Side-chain substitutions in a minibinder directed at ribosomal protein bL9

The target is large ribosomal subunit protein bL9 from a Lentisphaeria bacterium, possibly only one domain of it, with the sequence: MSVELILLDNIEHLGNIGDQVRVAPGYARNYLMPRGLATKASPGTLRQLESRKKIVAARMAAEMKEWQAVAERIQAHSVSIPVQADDDEHLYGSVTQQQIVDAFKDIEVNLQRRQVALGEPIRALGVYTVEIHLHPEVRTEAKVWVVRA

The starting binder is a helical miniprotein of 66 residues: GEAKRLYIKLRDEYLEEAEQAKTKRQLRRILRKFKNLMKKIGSPKYRRMGRSAVRIIRRQYGKKLQ

Predicted complex (target, then binder):
């Protein structure tokens, strides 16, 4: 059994603001409607929807601007990871996504591991260009120095 | 501190110059200047890291030059 609602916000895996969706009655009653995330169609829905569209758009623009500022900070700086290496400049261990995340804390940038595009651990000294995925629409590149301590 | 800031500044400036080098002779001059400035850093830690950075740049950017 399902209920039809109109979304008042963008909801991942469900739809975008203004979409008509069919959901379980409990989800509608206990989550979506009490939080103002969806409503039943009514004569007043259009005014409510237009007001919500402006709020959602402003929030999304502010979020994008914040991520763009982080991208600029990443581009303006580089990070250093001092490590132990043998005479041929090969690491005894490796540098992973987590060590790169930790290094970015030095420039006051907090990343999650999944935001660091590193296919394989780094196993040699060098300077590496690492792609950072801040947001689906914001990607940047970082210079990461893996140097002998 | 001051040593860390200077190390990062010099390293990044000389990497940029090295990226623009057209010949091995030009790269050698760039790295000689970088190496000499790194010797003046007061911290043994950042002097070591600077020497490593010089070797990295020489290796990564020197092989493609004439």

The site lies mainly on the target's strands, at V79 to P82, G126 and V127, and K143 to R148. It extends to the loop residues S78, E89, L125 and A149 and to the helical residue D106. The binder approaches it with helices 1 and 3. From helix 1, binder K4 and E19 form salt bridges with target D106 and K143, binder R11 and D12 hydrogen bond to target S78, and R11 also reaches target S80. Binder R11 and L15, together with A53, I56 and I57 of helix 3, surround target W145. The other contacts of helix 3 come from binder M49, S52, R55, R59 and Q60.

All structures and effects on binding described here are computed, and none has been measured. Each mutant is built on the incumbent, meaning the best design up to that point, and is compared with it. Substitutions always refer to the binder.

1. It would seem that Q60Y leaves predicted affinity for the target far lower. In the incumbent, binder Q60 on helix 3 hydrogen bonds to the backbone of target V127, whereas the tyrosine finds no lasting partner. A slender, flexible amide can reach the backbone of a strand, and a rigid ring probably cannot place its polar group in the same spot. A new hydrogen bond from binder Y7 to target S80 does not compensate, and the starting design remains the incumbent.

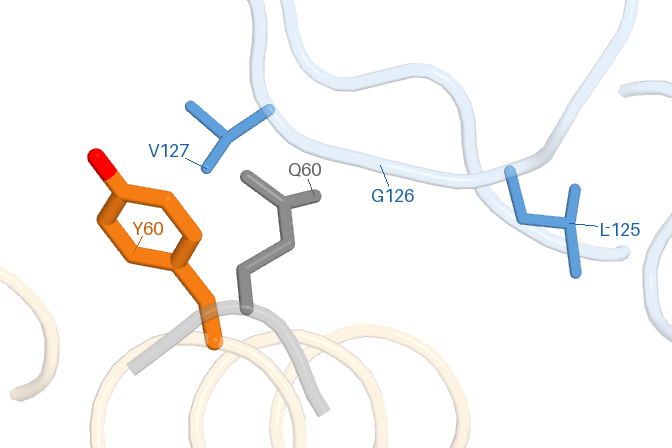
Q60Y beside target L125, G126 and V127, with the old side chain in gray, the new one in orange and target residues in blue. Here and below, any dashes link polar atoms that lie close in one sampled model; the text goes by what most predictions agree on, which may be fewer bonds.

2. With I56M, the binder is predicted to bind about as strongly as the incumbent. Binder I56, on helix 3, nestles among target L125, G126, W145 and V147. Methionine keeps these neighbours except V147, and binder S52 and R55 both disengage from target R148. The flexible, nonpolar chain appears to be an adequate replacement, and relief of the repulsion between the two arginines may offset the loss at S52. The substitution is not kept.

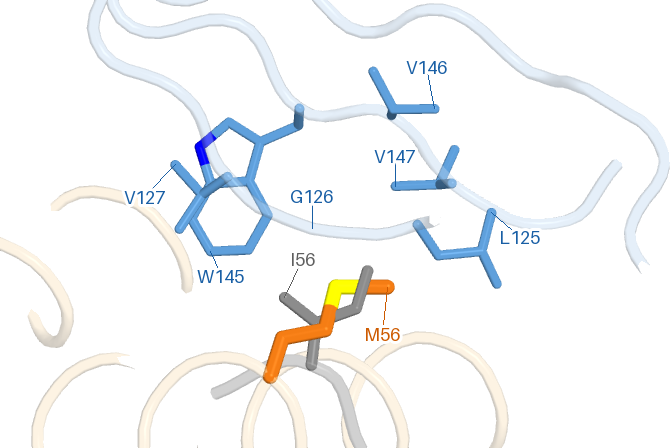
I56M among target L125 to V127 and W145 to V147.

3. All told, the K45R+Q66P mutant is expected to bind the target more strongly. Binder K45 on helix 3 has no regular partner, and the arginine that replaces it only grazes target P82. Position 66, the last in the chain, stays clear of the target as either glutamine or proline. The hydrogen bond from binder Y7 to target S80 appears again and may help, but the contacts explain little and neither substitution can be credited alone. Both are carried forward in the new incumbent.

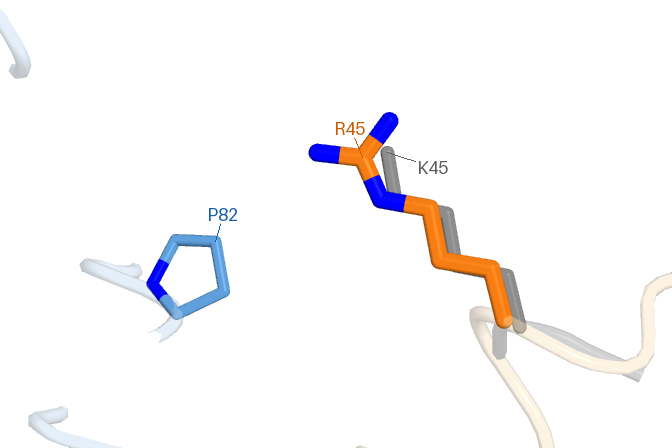
K45R next to target P82.

4. In the I56L+Y61I mutant, the modelled interaction with the target is greatly weakened. Before the change, binder I56 fills its nonpolar site beside target W145, and binder Y61, further along helix 3, lightly brushes target V127. Afterwards the binder cannot be placed reliably, so there are no new contacts to interpret. Leucine branches further from the backbone than isoleucine and may fit poorly, but removal of the tyrosine ring could equally be responsible. Neither substitution is retained.

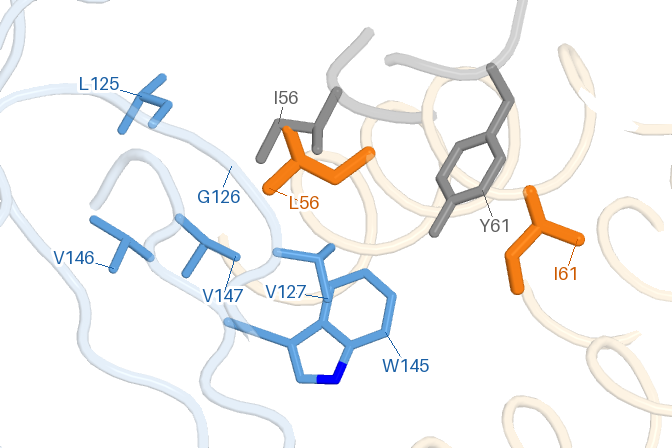
I56L+Y61I with target L125 to V127 and W145 to V147.

5. N36A appears to leave predicted affinity where it was. Binder position 36 lies on helix 2 and engages the target neither as asparagine nor as alanine. Alanine generally favors a helix, but any such benefit goes unseen in the computed binding, and the incumbent stands.

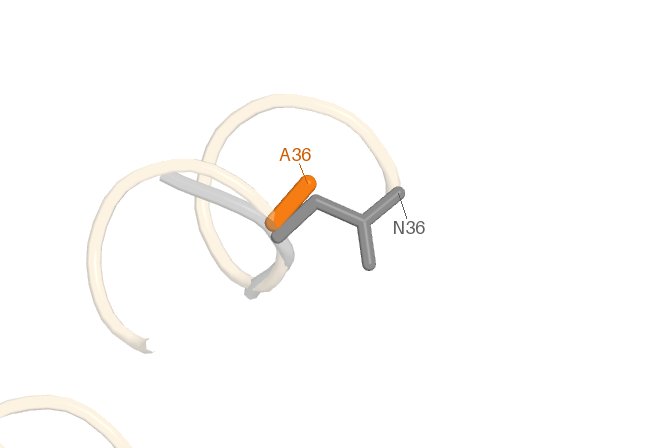
N36A, with no target residue near enough to be drawn.

6. The R11L+I56H binder is predicted to bind far more weakly than the incumbent. Binder R11 on helix 1 normally hydrogen bonds to target S78 and S80 and lies against W145, while binder I56 meets the same tryptophan from helix 3. The mutant yields no trustworthy arrangement of the complex. Leucine cannot make the side-chain hydrogen bonds, and histidine brings a polar ring into a largely nonpolar site. Either change could be damaging, and the pair is discarded.

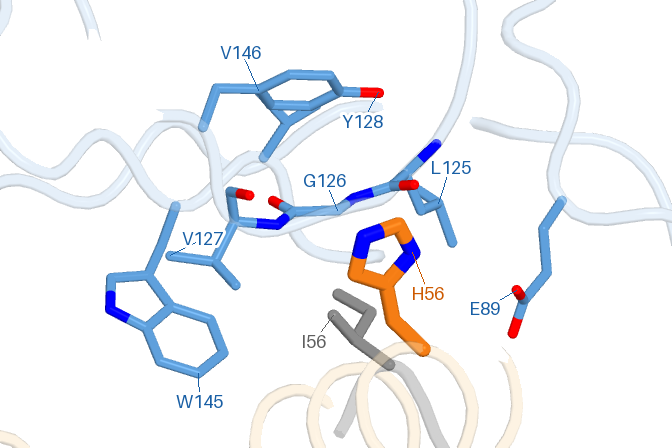
I56H, with the mutant laid onto the earlier design's pose, near target E89, L125 to Y128, W145 and V146.

7. On balance, the S52H mutant binds the target no differently in the prediction. Binder S52 on helix 3 touches target V147 and R148 and hydrogen bonds to the backbone of R148. Histidine retains only the contact with R148. Binder M49 also lets go of target P82 and V147, and binder Y7 loses its bond to target S80. The larger ring may make up some of the difference against the arginine, or these contacts may individually be worth little. Serine is kept.

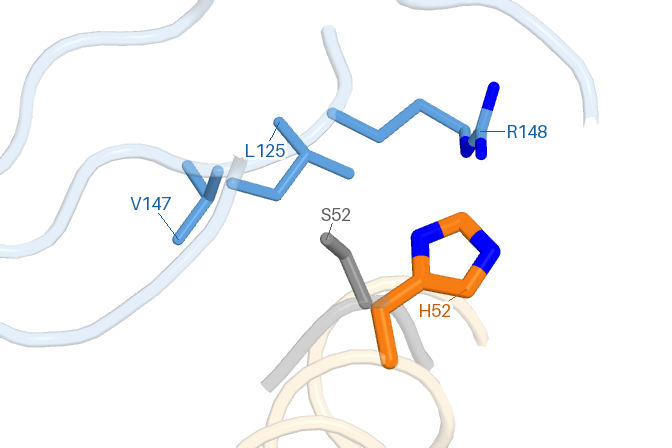
S52H near target L125, V147 and R148.

8. In the K63P mutant, the computed interaction is preserved. Binder position 63, near the end of helix 3, has no persistent contact with the target before or after the change. Proline usually disrupts a helix, but here it falls beyond the residues that meet the target, which probably limits the harm. The incumbent is unchanged.

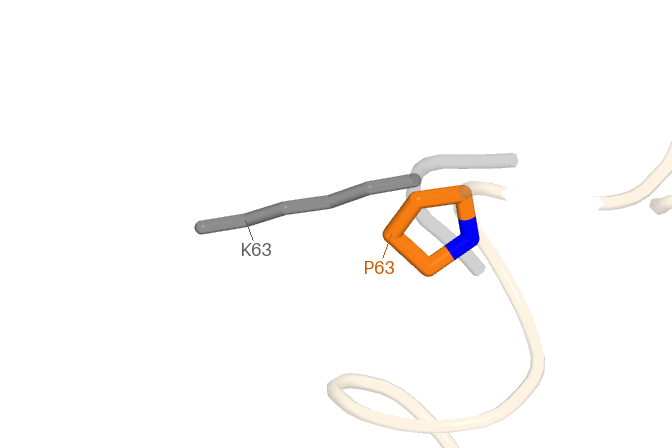
K63P, with no target residue within drawing distance.

9. It would seem that E2R+K63P also leaves the expected affinity much as it was. Binder position 2 is at the start of helix 1, and neither the glutamate nor the arginine reaches the target. The proline at position 63 again stays out of the interface. A charge reversal presumably matters little where there is no partner to feel it, and neither substitution is carried forward.

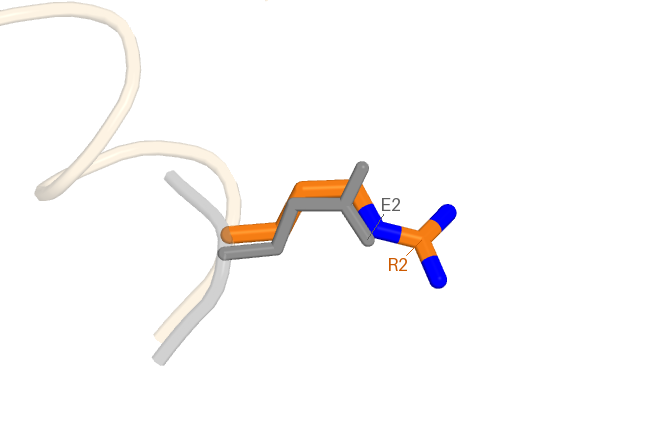
E2R, with no target residue close enough to be shown.

10. With I56F, the binder is predicted to bind much more weakly than the incumbent. The contacts of binder I56 with target L125, G126, W145 and V147 give way to a complex with no dependable placement. Because this is a single substitution, the loss can be assigned to position 56. Hydrophobicity alone is evidently not enough: the site probably selects for shape, admitting a pliable methionine but not a broad, rigid ring. That reading is compatible with the leucine and histidine mutants, although each carries a second change. Isoleucine stays.

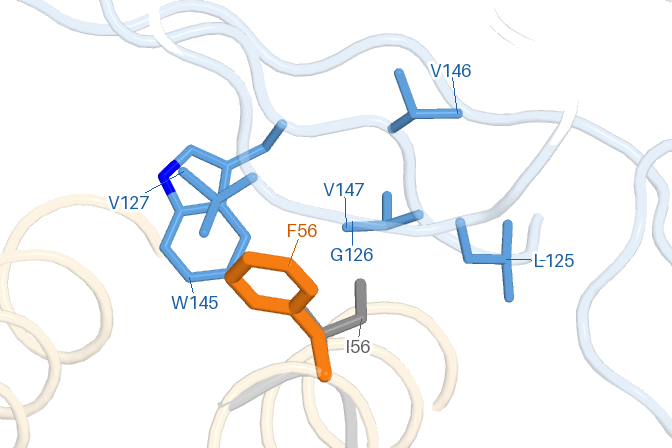
I56F, with the mutant laid onto the earlier design's pose, among target L125 to V127 and W145 to V147.

11. Overall, the I57W mutant is expected to bind the target far more weakly. Binder I57 on helix 3 rests against target W145, and the new tryptophan does so too. Elsewhere, binder Y7 loses its bond to target S80, and binder M49 leaves target P82 and V147. The same losses accompany S52H without penalty, so they do not account for this result. The bulky indole may instead keep the helices from seating closely around W145. It is not adopted.

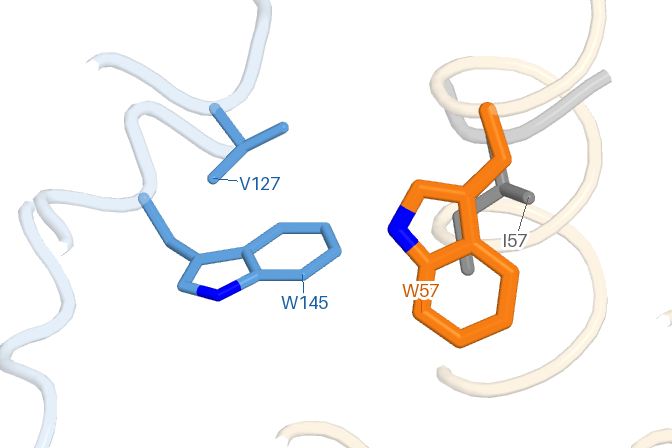
I57W beside target V127 and W145.

12. In the R59Y mutant, the predicted interaction is weakened. Binder R59 on helix 3 forms a salt bridge with target E89 and a hydrogen bond to the backbone of target L125. Tyrosine keeps neither and establishes nothing in their place. The long, positively charged arginine seems well suited to serving an acidic side chain and a backbone oxygen at once, which a neutral ring cannot readily do. Arginine is retained.

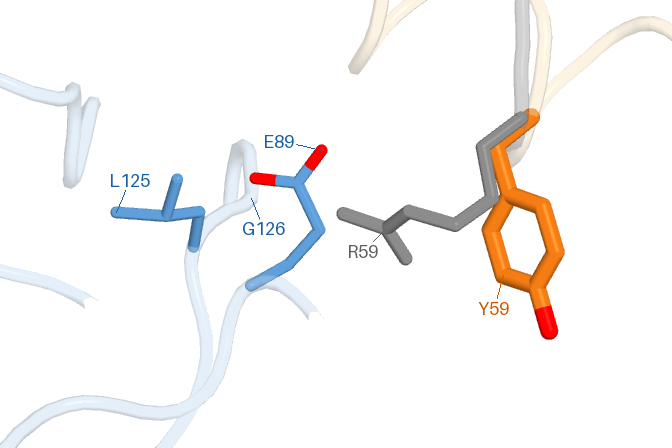
R59Y near target E89, L125 and G126.

13. Q60H appears to leave modelled affinity far lower. Histidine at this helix 3 position lies against target V127 but does not reproduce the hydrogen bond that binder Q60 makes to its backbone. Tyrosine and histidine thus both forfeit the bond and both fare badly, which suggests that the position needs a precisely placed polar group and that simple contact is no substitute. The incumbent keeps its glutamine.

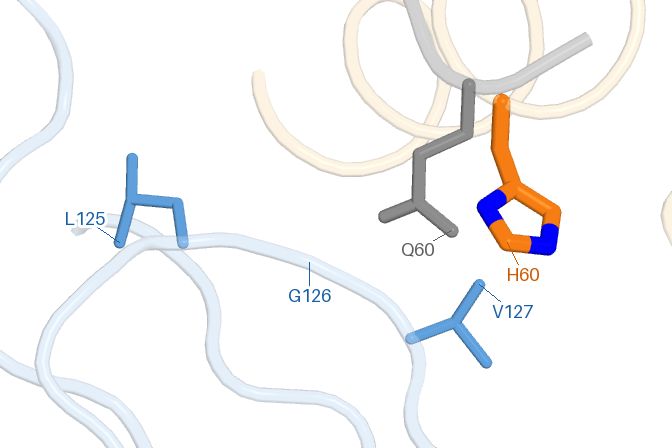
Q60H beside target L125, G126 and V127.

14. The D12F+L15K binder is computed to bind far more weakly than the incumbent. Both substitutions are on helix 1. Binder D12 hydrogen bonds to target S78, and phenylalanine trades that bond for contact with target A76 and H77. Binder L15 leans on target K143 and W145, whereas lysine touches V127 and W145 and brings its positive charge close to that of K143. The lost bond and the repulsion are both plausible causes, but their shares cannot be separated. Both substitutions are dropped.

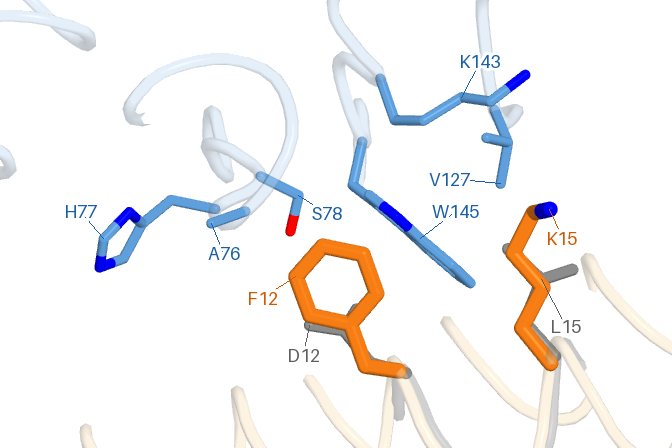
D12F+L15K with target A76, H77, S78, V127, K143 and W145.

15. All told, the Y14L mutant is predicted to bind the target more strongly. Binder position 14 is on helix 1 but makes no sustained contact with the target as tyrosine or as leucine. The gains are nearby: binder Y7 now lies against target S80, and binder R11 adds a hydrogen bond to the backbone of target S78. The effect is probably indirect, with the smaller, helix-favoring leucine letting helix 1 settle better against the target. Y14L joins K45R+Q66P in the new incumbent.

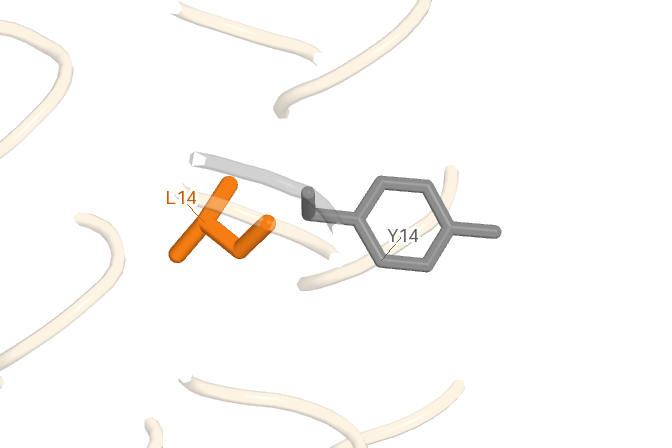
Y14L, with no target residue near enough to appear.

16. When I57W is made on this new incumbent, the modelled interaction is again greatly weakened. Tryptophan still touches target W145, as the isoleucine does, but the binder shifts on the target. Binder I56 loses contact with W145, and binder R59 loses its bond to the backbone of target L125. Similar outcomes on two backgrounds support the inference that the large ring displaces helix 3. Isoleucine remains.

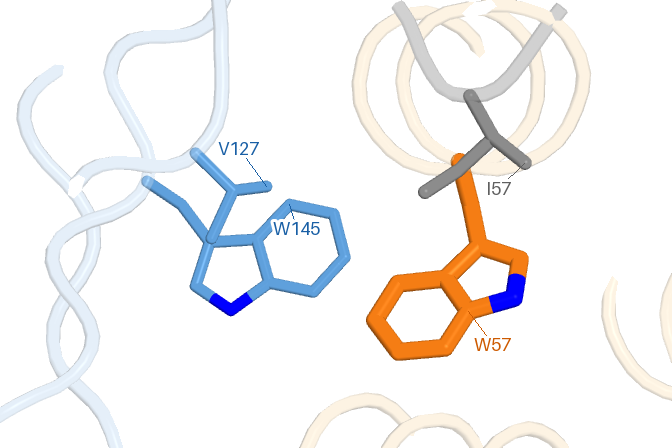
I57W on the Y14L background, with target V127 and W145.

17. It would seem that L37K+Q60E leaves predicted affinity lower. Binder position 37, on helix 2, is out of contact with the target in both forms. Glutamate at position 60 still hydrogen bonds to the backbone of target V127 but lacks the glutamine's contact with G126. Binder K4 gains contact with target D106, binder R11 touches target V79 and S80 but loses its bond to S80, and binder I56 leaves target W145. Keeping the V127 bond may be why the loss is smaller than with either ring at position 60. The cost could come from the new negative charge or from lysine disturbing the binder's own fold, and neither change is kept.

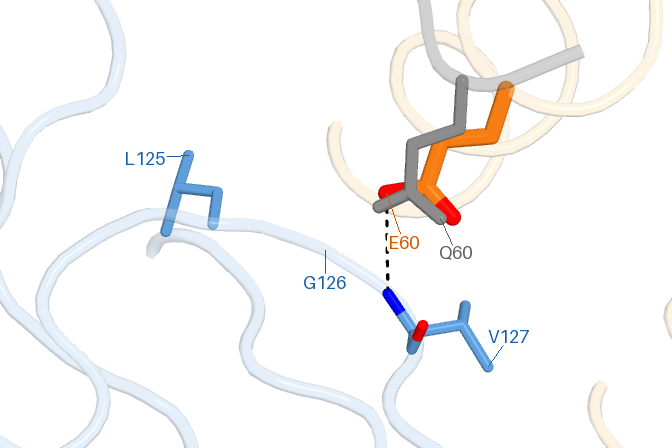
Q60E alongside target L125, G126 and V127.

18. With R11E, the binder is expected to bind about as strongly as the incumbent. Glutamate on helix 1 gives up the arginine's bonds to target S78 but still hydrogen bonds to S80 and lies against W145. Binder D12 picks up a bond to the S78 backbone and binder M49 reaches target A149, while binder Y7 leaves target S80 and binder S52 leaves target V147. A serine hydroxyl can both donate and accept hydrogen bonds, which probably explains why either charge is accommodated. The incumbent is not replaced.

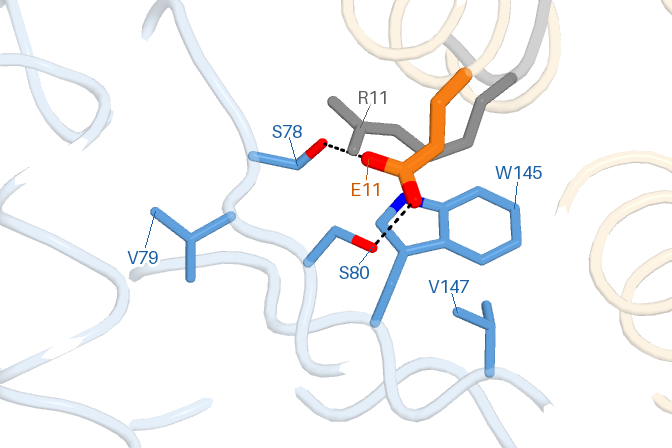
R11E with target S78, V79, S80, W145 and V147.

The best design overall is therefore Y14L+K45R+Q66P, which is predicted to bind far more strongly than the starting design and has a confidently modelled interface. Its sequence is: GEAKRLYIKLRDELLEEAEQAKTKRQLRRILRKFKNLMKKIGSPRYRRMGRSAVRIIRRQYGKKLP

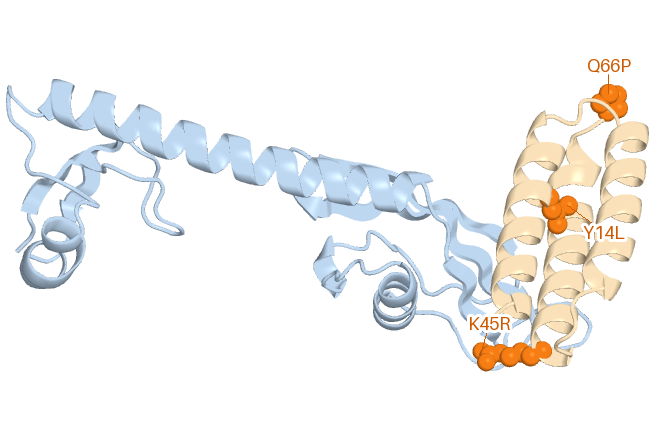
The final complex, with the target in pale blue, the binder in pale orange and the side chains that differ from the start as orange spheres.

The predictions favor a binder that encloses target W145 with nonpolar side chains of modest size, here binder L15, A53, I56 and I57. Position 56 suits isoleucine or methionine, and position 57 suits isoleucine. Around this centre they favor glutamine at 60 for the backbone of target V127, and arginine at 59 for target E89 and the L125 backbone. Position 11 accepts a long polar side chain of either charge that can reach target S80, and position 52 accepts serine or histidine. The salt bridges from binder K4 and E19 persist in the final design, although neither position is tested.

Aromatic rings at binder positions 56, 57, 59 and 60 are the clearest things to avoid. A positive charge at 15, near target K143, and the loss of aspartate at 12 are also suspect, though they are seen only together. The predicted gains come from positions with little or no direct contact, most clearly leucine at 14, which suggests keeping the central contacts intact and refining the residues that support them.